Biochemist: What is the target?

Structural biologist: A group 1 truncated hemoglobin from Pseudomonadota. The site is largely helical, with hydrophobic side chains bordered by polar residues and loops. All structures and outcomes here are model predictions, so experiments might disagree.

Biochemist: The target sequence is MMATTIFERAGGFSAVRKIVADFYDRLLDDVTLQKYFANIDMARLIDHQTQFVSSMMGGPGEVSNDSLRKAHERLNINKADFIKLAGILRDTLEDHGLPDEAVQHIYDAVMARETFIVSKK

Our starting minibinder, the initial baseline, is SSRVNVRSLLRALFLGFLVFGGFDAESLTRDMFEEQSVEELEEAIEEVREYIREFKEAVGDDPDEEARRFIEFLERMVEVLEELKREKQ

Folding the sequences together gives this model.
Amino acid sequence: MMATTIFERAGGFSAVRKIVADFYDRLLDDVTLQKYFANIDMARLIDHQTQFVSSMMGGPGEVSNDSLRKAHERLNINKADFIKLAGILRDTLEDHGLPDEAVQHIYDAVMARETFIVSKK
Amino acid sequence: SSRVNVRSLLRALFLGFLVFGGFDAESLTRDMFEEQSVEELEEAIEEVREYIREFKEAVGDDPDEEARRFIEFLERMVEVLEELKREKQ
Repeated sequence: MMATTIFERAGGFSAVRKIVADFYDRLLDDVTLQKYFANIDMARLIDHQTQFVSSMMGGPGEVSNDSLRKAHERLNINKADFIKLAGILRDTLEDHGLPDEAVQHIYDAVMARETFIVSKK
Repeated sequence: SSRVNVRSLLRALFLGFLVFGGFDAESLTRDMFEEQSVEELEEAIEEVREYIREFKEAVGDDPDEEARRFIEFLERMVEVLEELKREKQ
């Protein structure tokens, strides 16, 4: 079964851009998370992310917990900060009106990978 | 212009893959690094290559599809950085 992307459900380019921009803007506005994203041109990043999501034909690929477990040091984000980031993602999706089932699915997928993504700092 | 913070960018790229499915490697890399000097591009290439080595070591011999797609994205990013460097020389 092919998973429907959250952005197909959000209803087109304008909706996608709002969600992407809002998510990254909330990360930059958070006093504890903003340090992880310092000194990049976030406006350009948001534009490229939006273009990709808008042109993407399929949903996210399937994810193996084993591969992500081995890669957890790559983000170098501590556990408490990752939990906050995942909460911001959930809040952003809810505020933009995505169905509860889609929001829960995405949140659970991100949280299931916490121990595989979070660095020990 | 300012130097690109490669570590912060790599964090944002990984999250973009996790949450939003990814990016177009060529257009993003060219746009983000278009104003960097040859020396800054060389430094960025080394930083991304080191990240790729660490990521491959962490995921092991048989990465799943999502990890494979991210590795391919990063490898394409290095190729584009090398192209940018050659264009400026």

How does the trial of G22P/A58L fare?

Structural biologist: It ranks far worse, with no reliable binding mode. The binder's loop residue Gly22 originally hydrogen-bonds through its backbone to target Gln49, while Ala58 in helix 3 only grazes the target. Proline restricts the backbone and lacks an amide hydrogen, which may matter, but either substitution could be responsible.

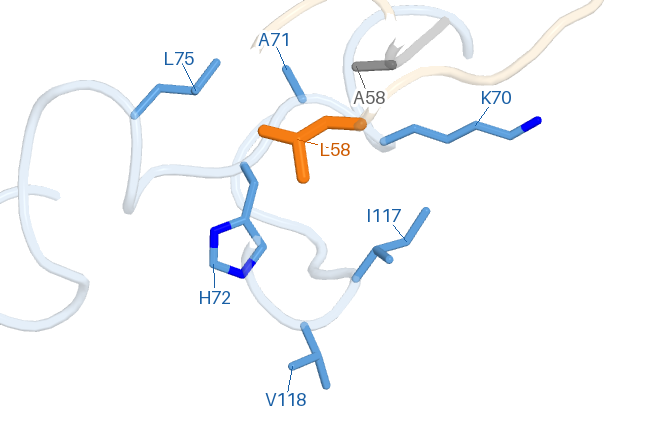
A58L near target Lys70 and Ala71, with the old side chain gray, the new orange and target residues blue. Only one of the repeated predictions is pictured each time, with dashes for its possible hydrogen bonds; the text follows the consensus of the predictions, so the two can differ.

Biochemist: And G22P/D64N?

Structural biologist: Again it is far inferior by the score, and its placement is uncertain. Besides changing Gly22, it neutralizes binder Asp64, a loop residue against target Ser67. Proline is the common suspect, though it is never tested alone.

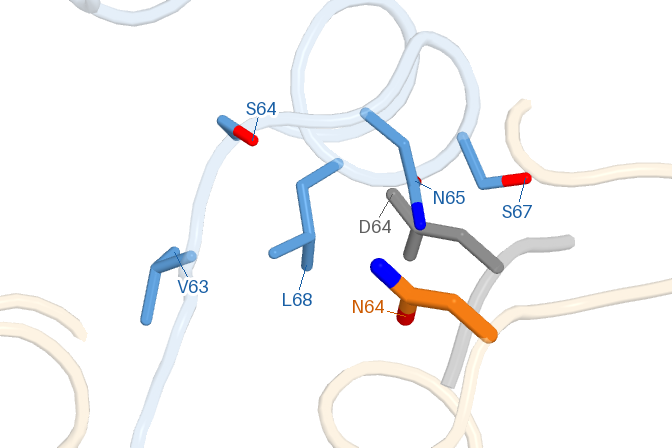
D64N near target Ser67 and Leu68.

Biochemist: What about D31N/Y51R?

Structural biologist: Predicted binding is much weaker, without a dependable pose. Binder Asp31, in helix 2, makes a salt bridge with target Arg44 and a hydrogen bond to His48. Asparagine cannot form that bridge, a likelier cause than replacing Tyr51, which only brushes target Arg74.

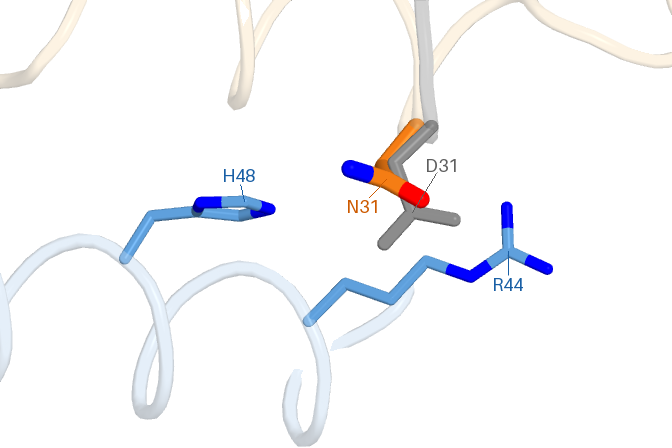
D31N beside target Arg44 and His48.

Biochemist: What does G21N do?

Structural biologist: It ranks far worse. The binder's loop glycine hardly meets target Phe52, whereas asparagine hydrogen-bonds to the backbone of target Gly59. That added bond does not explain the decline.

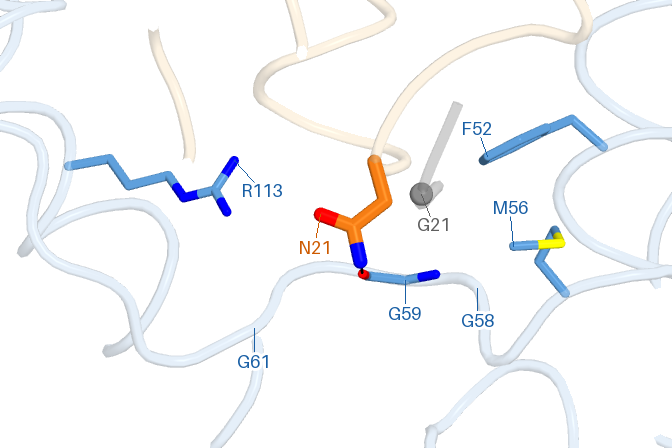
G21N near target Phe52, Gly59 and Arg113.

Biochemist: And R11Y?

Structural biologist: Predicted binding is weaker. Binder Arg11, in helix 1, hydrogen-bonds to the backbone of target Tyr36 and Leu75. Tyrosine rests against both, plus Ile77, but loses those bonds, so extra packing apparently does not compensate.

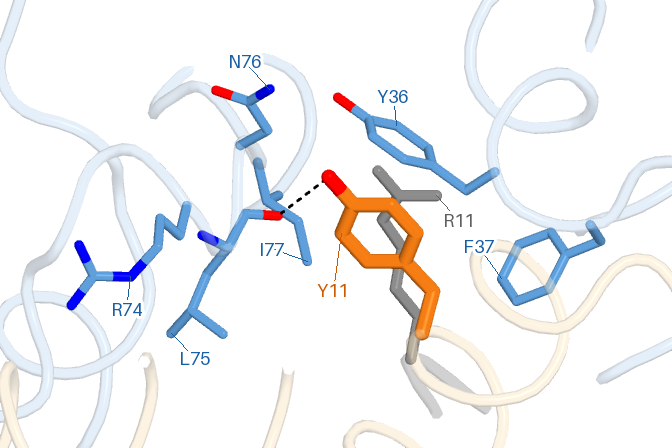
R11Y among target Tyr36, Leu75 and Ile77.

Biochemist: How does M32F/A58E compare?

Structural biologist: It ranks better and becomes the baseline. In helix 2, Met32 lies against target Asp41 and Arg44; phenylalanine contacts Arg44 and Leu45, a plausible partner for a hydrophobic ring. Glu58 only skims the target. The pose also shifts: binder Leu15 gains target Tyr36 and Ile77, and Leu18 forms a backbone hydrogen bond to Arg113, while binder Asn5 and Ser8 lose bonds around target Tyr36 to Asn39. Neither substitution can take sole credit.

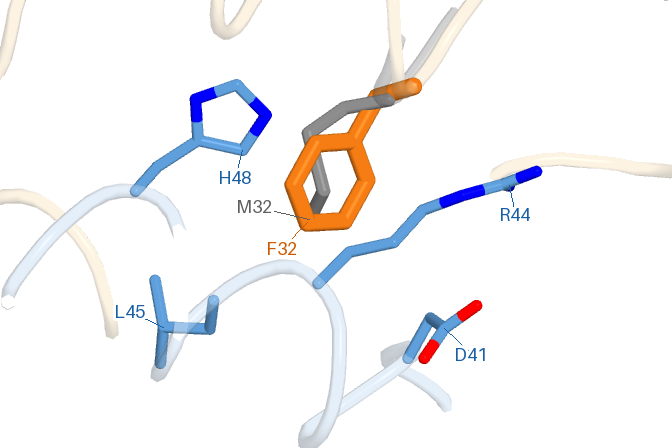
M32F beside target Asp41, Arg44 and Leu45.

Biochemist: What happens with G21N/E66L?

Structural biologist: It is superior by the score, and both substitutions carry forward. Binder Asn21 hydrogen-bonds to target Gly59 and now Arg113 too, while neighboring Phe20 gains a backbone bond to Gly59. In helix 4, Leu66 gives up glutamate's salt bridge to Arg113 but packs against that arginine and target Phe116. Since G21N alone fared badly earlier, its value may depend on the shifted pose or on Leu66.

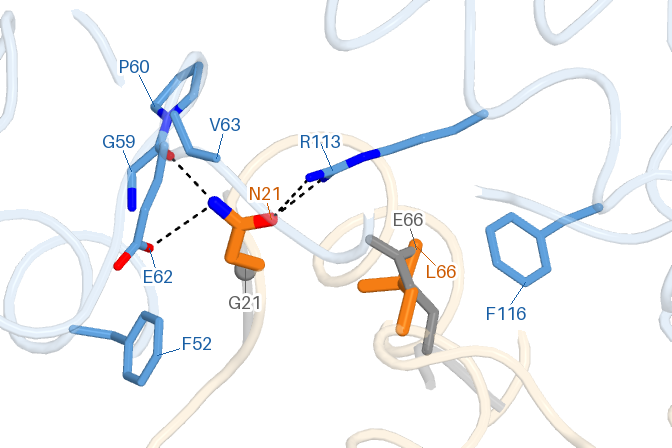
G21N/E66L near target Gly59, Arg113 and Phe116.

Biochemist: And R7Y/L28H?

Structural biologist: That ranks far worse, with no credible pose. Binder Arg7, in helix 1, scarcely reaches the target, but Leu28 in helix 2 leans on target His48. A polar ring may suit that spot poorly, though the two effects cannot be separated.

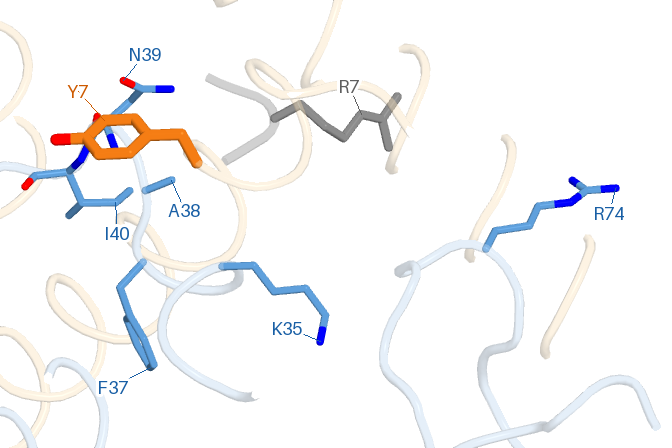
R7Y, overlaid on the earlier pose, near target Asn39 and Arg74.

Biochemist: What about D64L?

Structural biologist: It is inferior by the score. Binder Asp64 by now sits against target Leu68 and Phe116; leucine keeps Leu68 but swaps Phe116 for Ser67. Losing the aromatic neighbor may contribute, or the loop may prefer a polar residue.

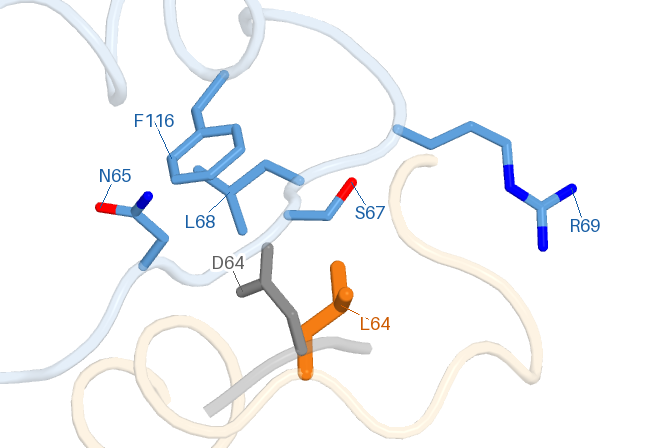
D64L near target Ser67, Leu68 and Phe116.

Biochemist: How does the L15D/D31H trial go?

Structural biologist: Predicted binding is far weaker, and the placement is unreliable. Binder Leu15, in helix 1, nestles among target Tyr36, Phe37 and Ile77, where a charge would probably be costly to bury. His31 also removes the charge that pairs with target Arg44.

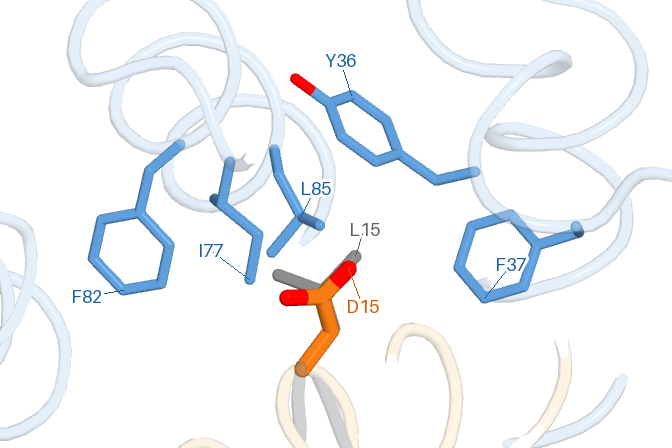
L15D, overlaid on the earlier pose, among target Tyr36, Phe37 and Ile77.

Biochemist: And F32V?

Structural biologist: It ranks far worse, yielding no trustworthy complex. Binder Phe32 covers target Arg44 and Leu45. Methionine also supports a pose, so valine is probably too short, and its branching is less comfortable in a helix.

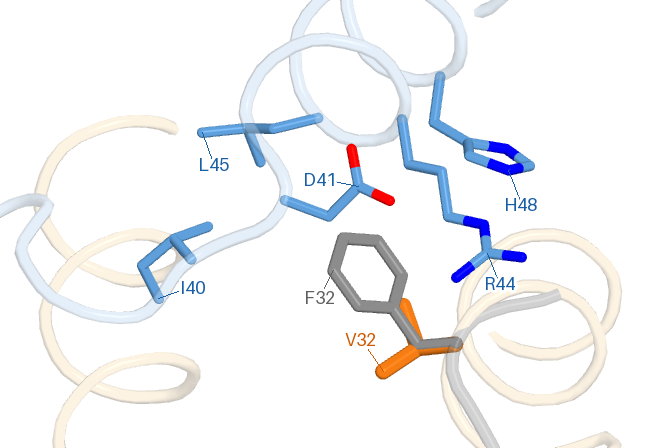
F32V, overlaid on the earlier pose, near target Arg44 and Leu45.

Biochemist: What does R11V/L13H give?

Structural biologist: A design far inferior by the score, with uncertain docking. In this baseline, binder Arg11 rests on target Tyr36, which valine may not reach. Leu13 only grazes target Leu45, but histidine could disturb the binder's own packing around helix 1.

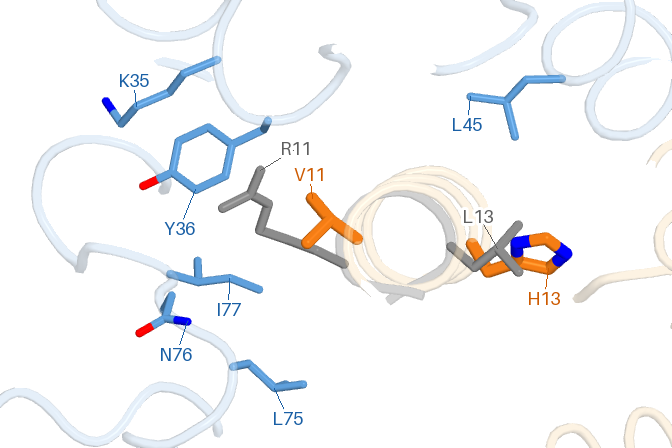
R11V/L13H, overlaid on the earlier pose, near target Tyr36 and Leu45.

Biochemist: And L13Y/V59M?

Structural biologist: This ranks far worse too, with no settled pose. Binder Leu13 is marginal to the interface, and Val59 in helix 3 now has no consistent target partner. The contacts offer no explanation; larger side chains might crowd the binder's fold.

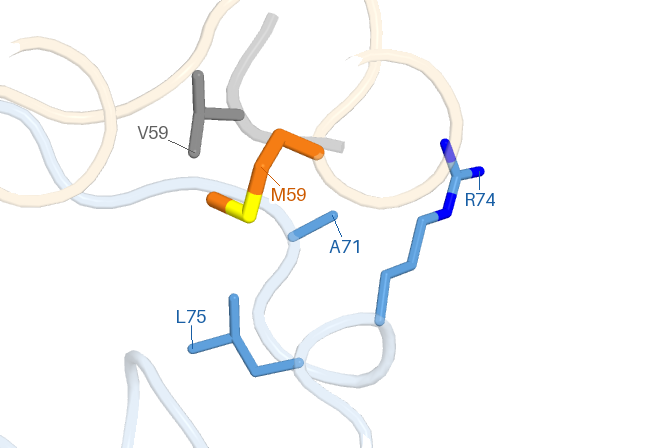
V59M near target Ala71, Arg74 and Leu75.

Biochemist: How about V19K/G22Y?

Structural biologist: Predicted binding is much weaker, and no convincing pose emerges. Binder Val19, in helix 1, meets target Phe23 and Leu89, hydrophobic surroundings ill suited to lysine. Tyrosine also adds bulk where Gly22 bonds to target Gln49. Either could be disruptive.

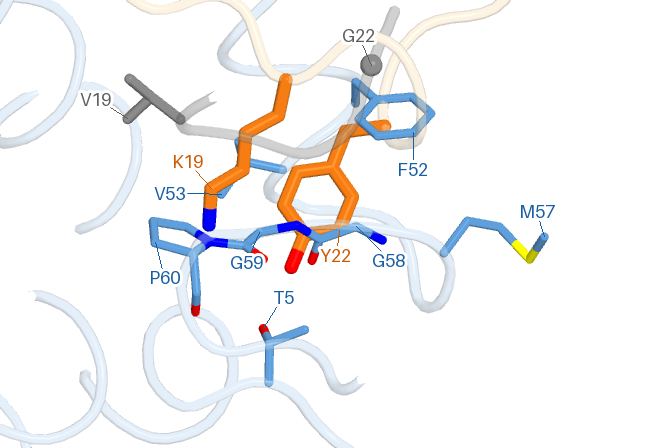
V19K/G22Y, overlaid on the earlier pose, near target Phe52, Val53 and Gly59.

Biochemist: And L15E/D31E?

Structural biologist: By the score it is far inferior, again lacking a reliable pose. Glu31 keeps the charge facing target Arg44, though with a longer reach. Glu15, like aspartate before, would bring an acid to the target's Tyr36, Phe37 and Ile77 patch, which I suspect matters more.

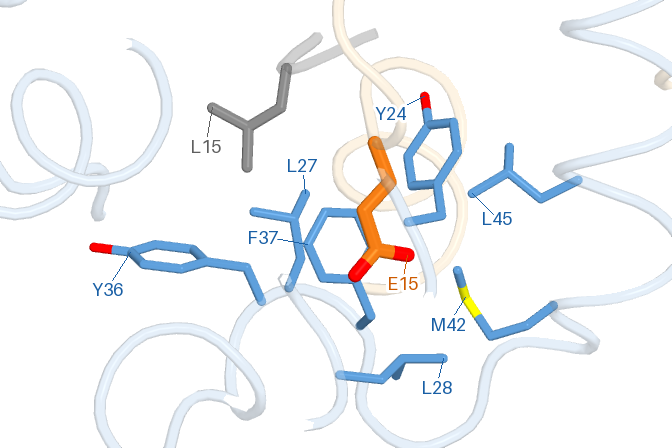
L15E, overlaid on the earlier pose, near target Tyr36 and Phe37.

Biochemist: What does F14L do?

Structural biologist: It ranks better and joins the baseline. In helix 1, Phe14 now makes only glancing contact with target Leu75, whereas leucine packs against both Leu75 and Ile77. Binder Arg11 gains a hydrogen bond to the target's Asn76 backbone, and binder Phe55 reaches Phe116. The smaller side chain seems to allow a closer fit.

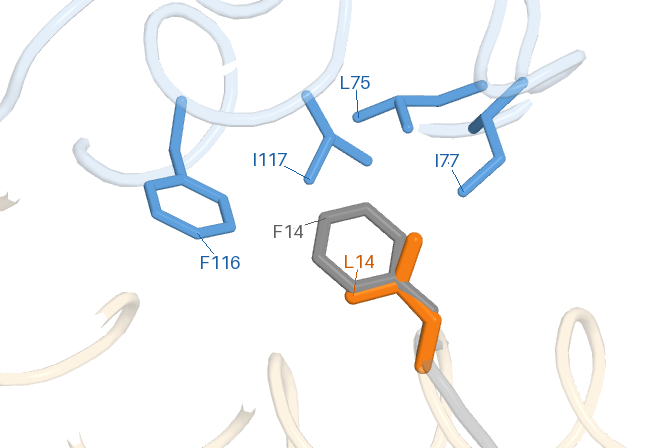
F14L beside target Leu75 and Ile77.

Biochemist: And A12E/D24E?

Structural biologist: It ranks far worse, and the pose moves. Binder Ala12, in helix 1, fits against target Phe37 and Ile40; glutamate retains only Phe37. Binder Leu9 also loses Ile40, and Arg11 loses Asn76. Loop position 24 just brushes target Phe52 either way, so a bulky charge at 12 is the likelier cause.

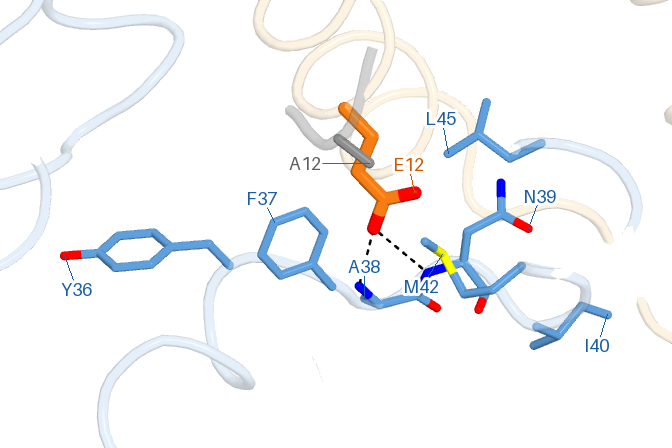
A12E near target Phe37 and Ile40.

Biochemist: Which design is best overall?

Structural biologist: The one carrying F14L/G21N/M32F/A58E/E66L, which ranks far better than the start and has a confidently predicted interface. Its sequence is SSRVNVRSLLRALLLGFLVFNGFDAESLTRDFFEEQSVEELEEAIEEVREYIREFKEEVGDDPDELARRFIEFLERMVEVLEELKREKQ

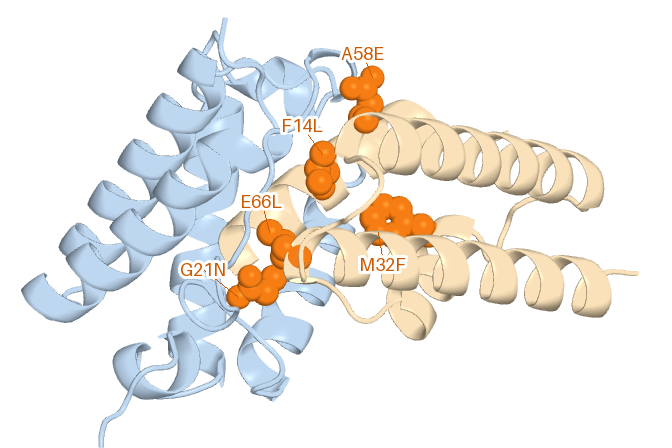
The final complex, with the target pale blue, the binder pale orange and substituted side chains as orange spheres.

Biochemist: So what does this target want from a binder?

Structural biologist: The predictions favor a hydrophobic face on helix 1: small Ala12 against target Phe37 and Ile40, Leu14 and Leu15 around Ile77, Leu18 against Phe82 and Phe116, and Val19 against Phe23 and Leu89. Binder Phe20 contacts a cluster including target Phe23, Tyr24 and Val53. Position 32 appears to need a large hydrophobic side chain by target Arg44 and Leu45.

Polar contacts frame that surface. Binder Arg11 and Asn21 bond to the target backbone, the latter favored only in the later context. Gly22 bonds to target Gln49, while Asp31 and, in the final model, Glu58 pair with target Arg44 and Arg74.

The predictions argue against tyrosine at 11, valine at 32 and leucine at 64. Less certainly, because the evidence comes from paired substitutions, they discourage charges at 12, 15 and 19, and replacing Leu13, Gly22, Leu28 or Asp31.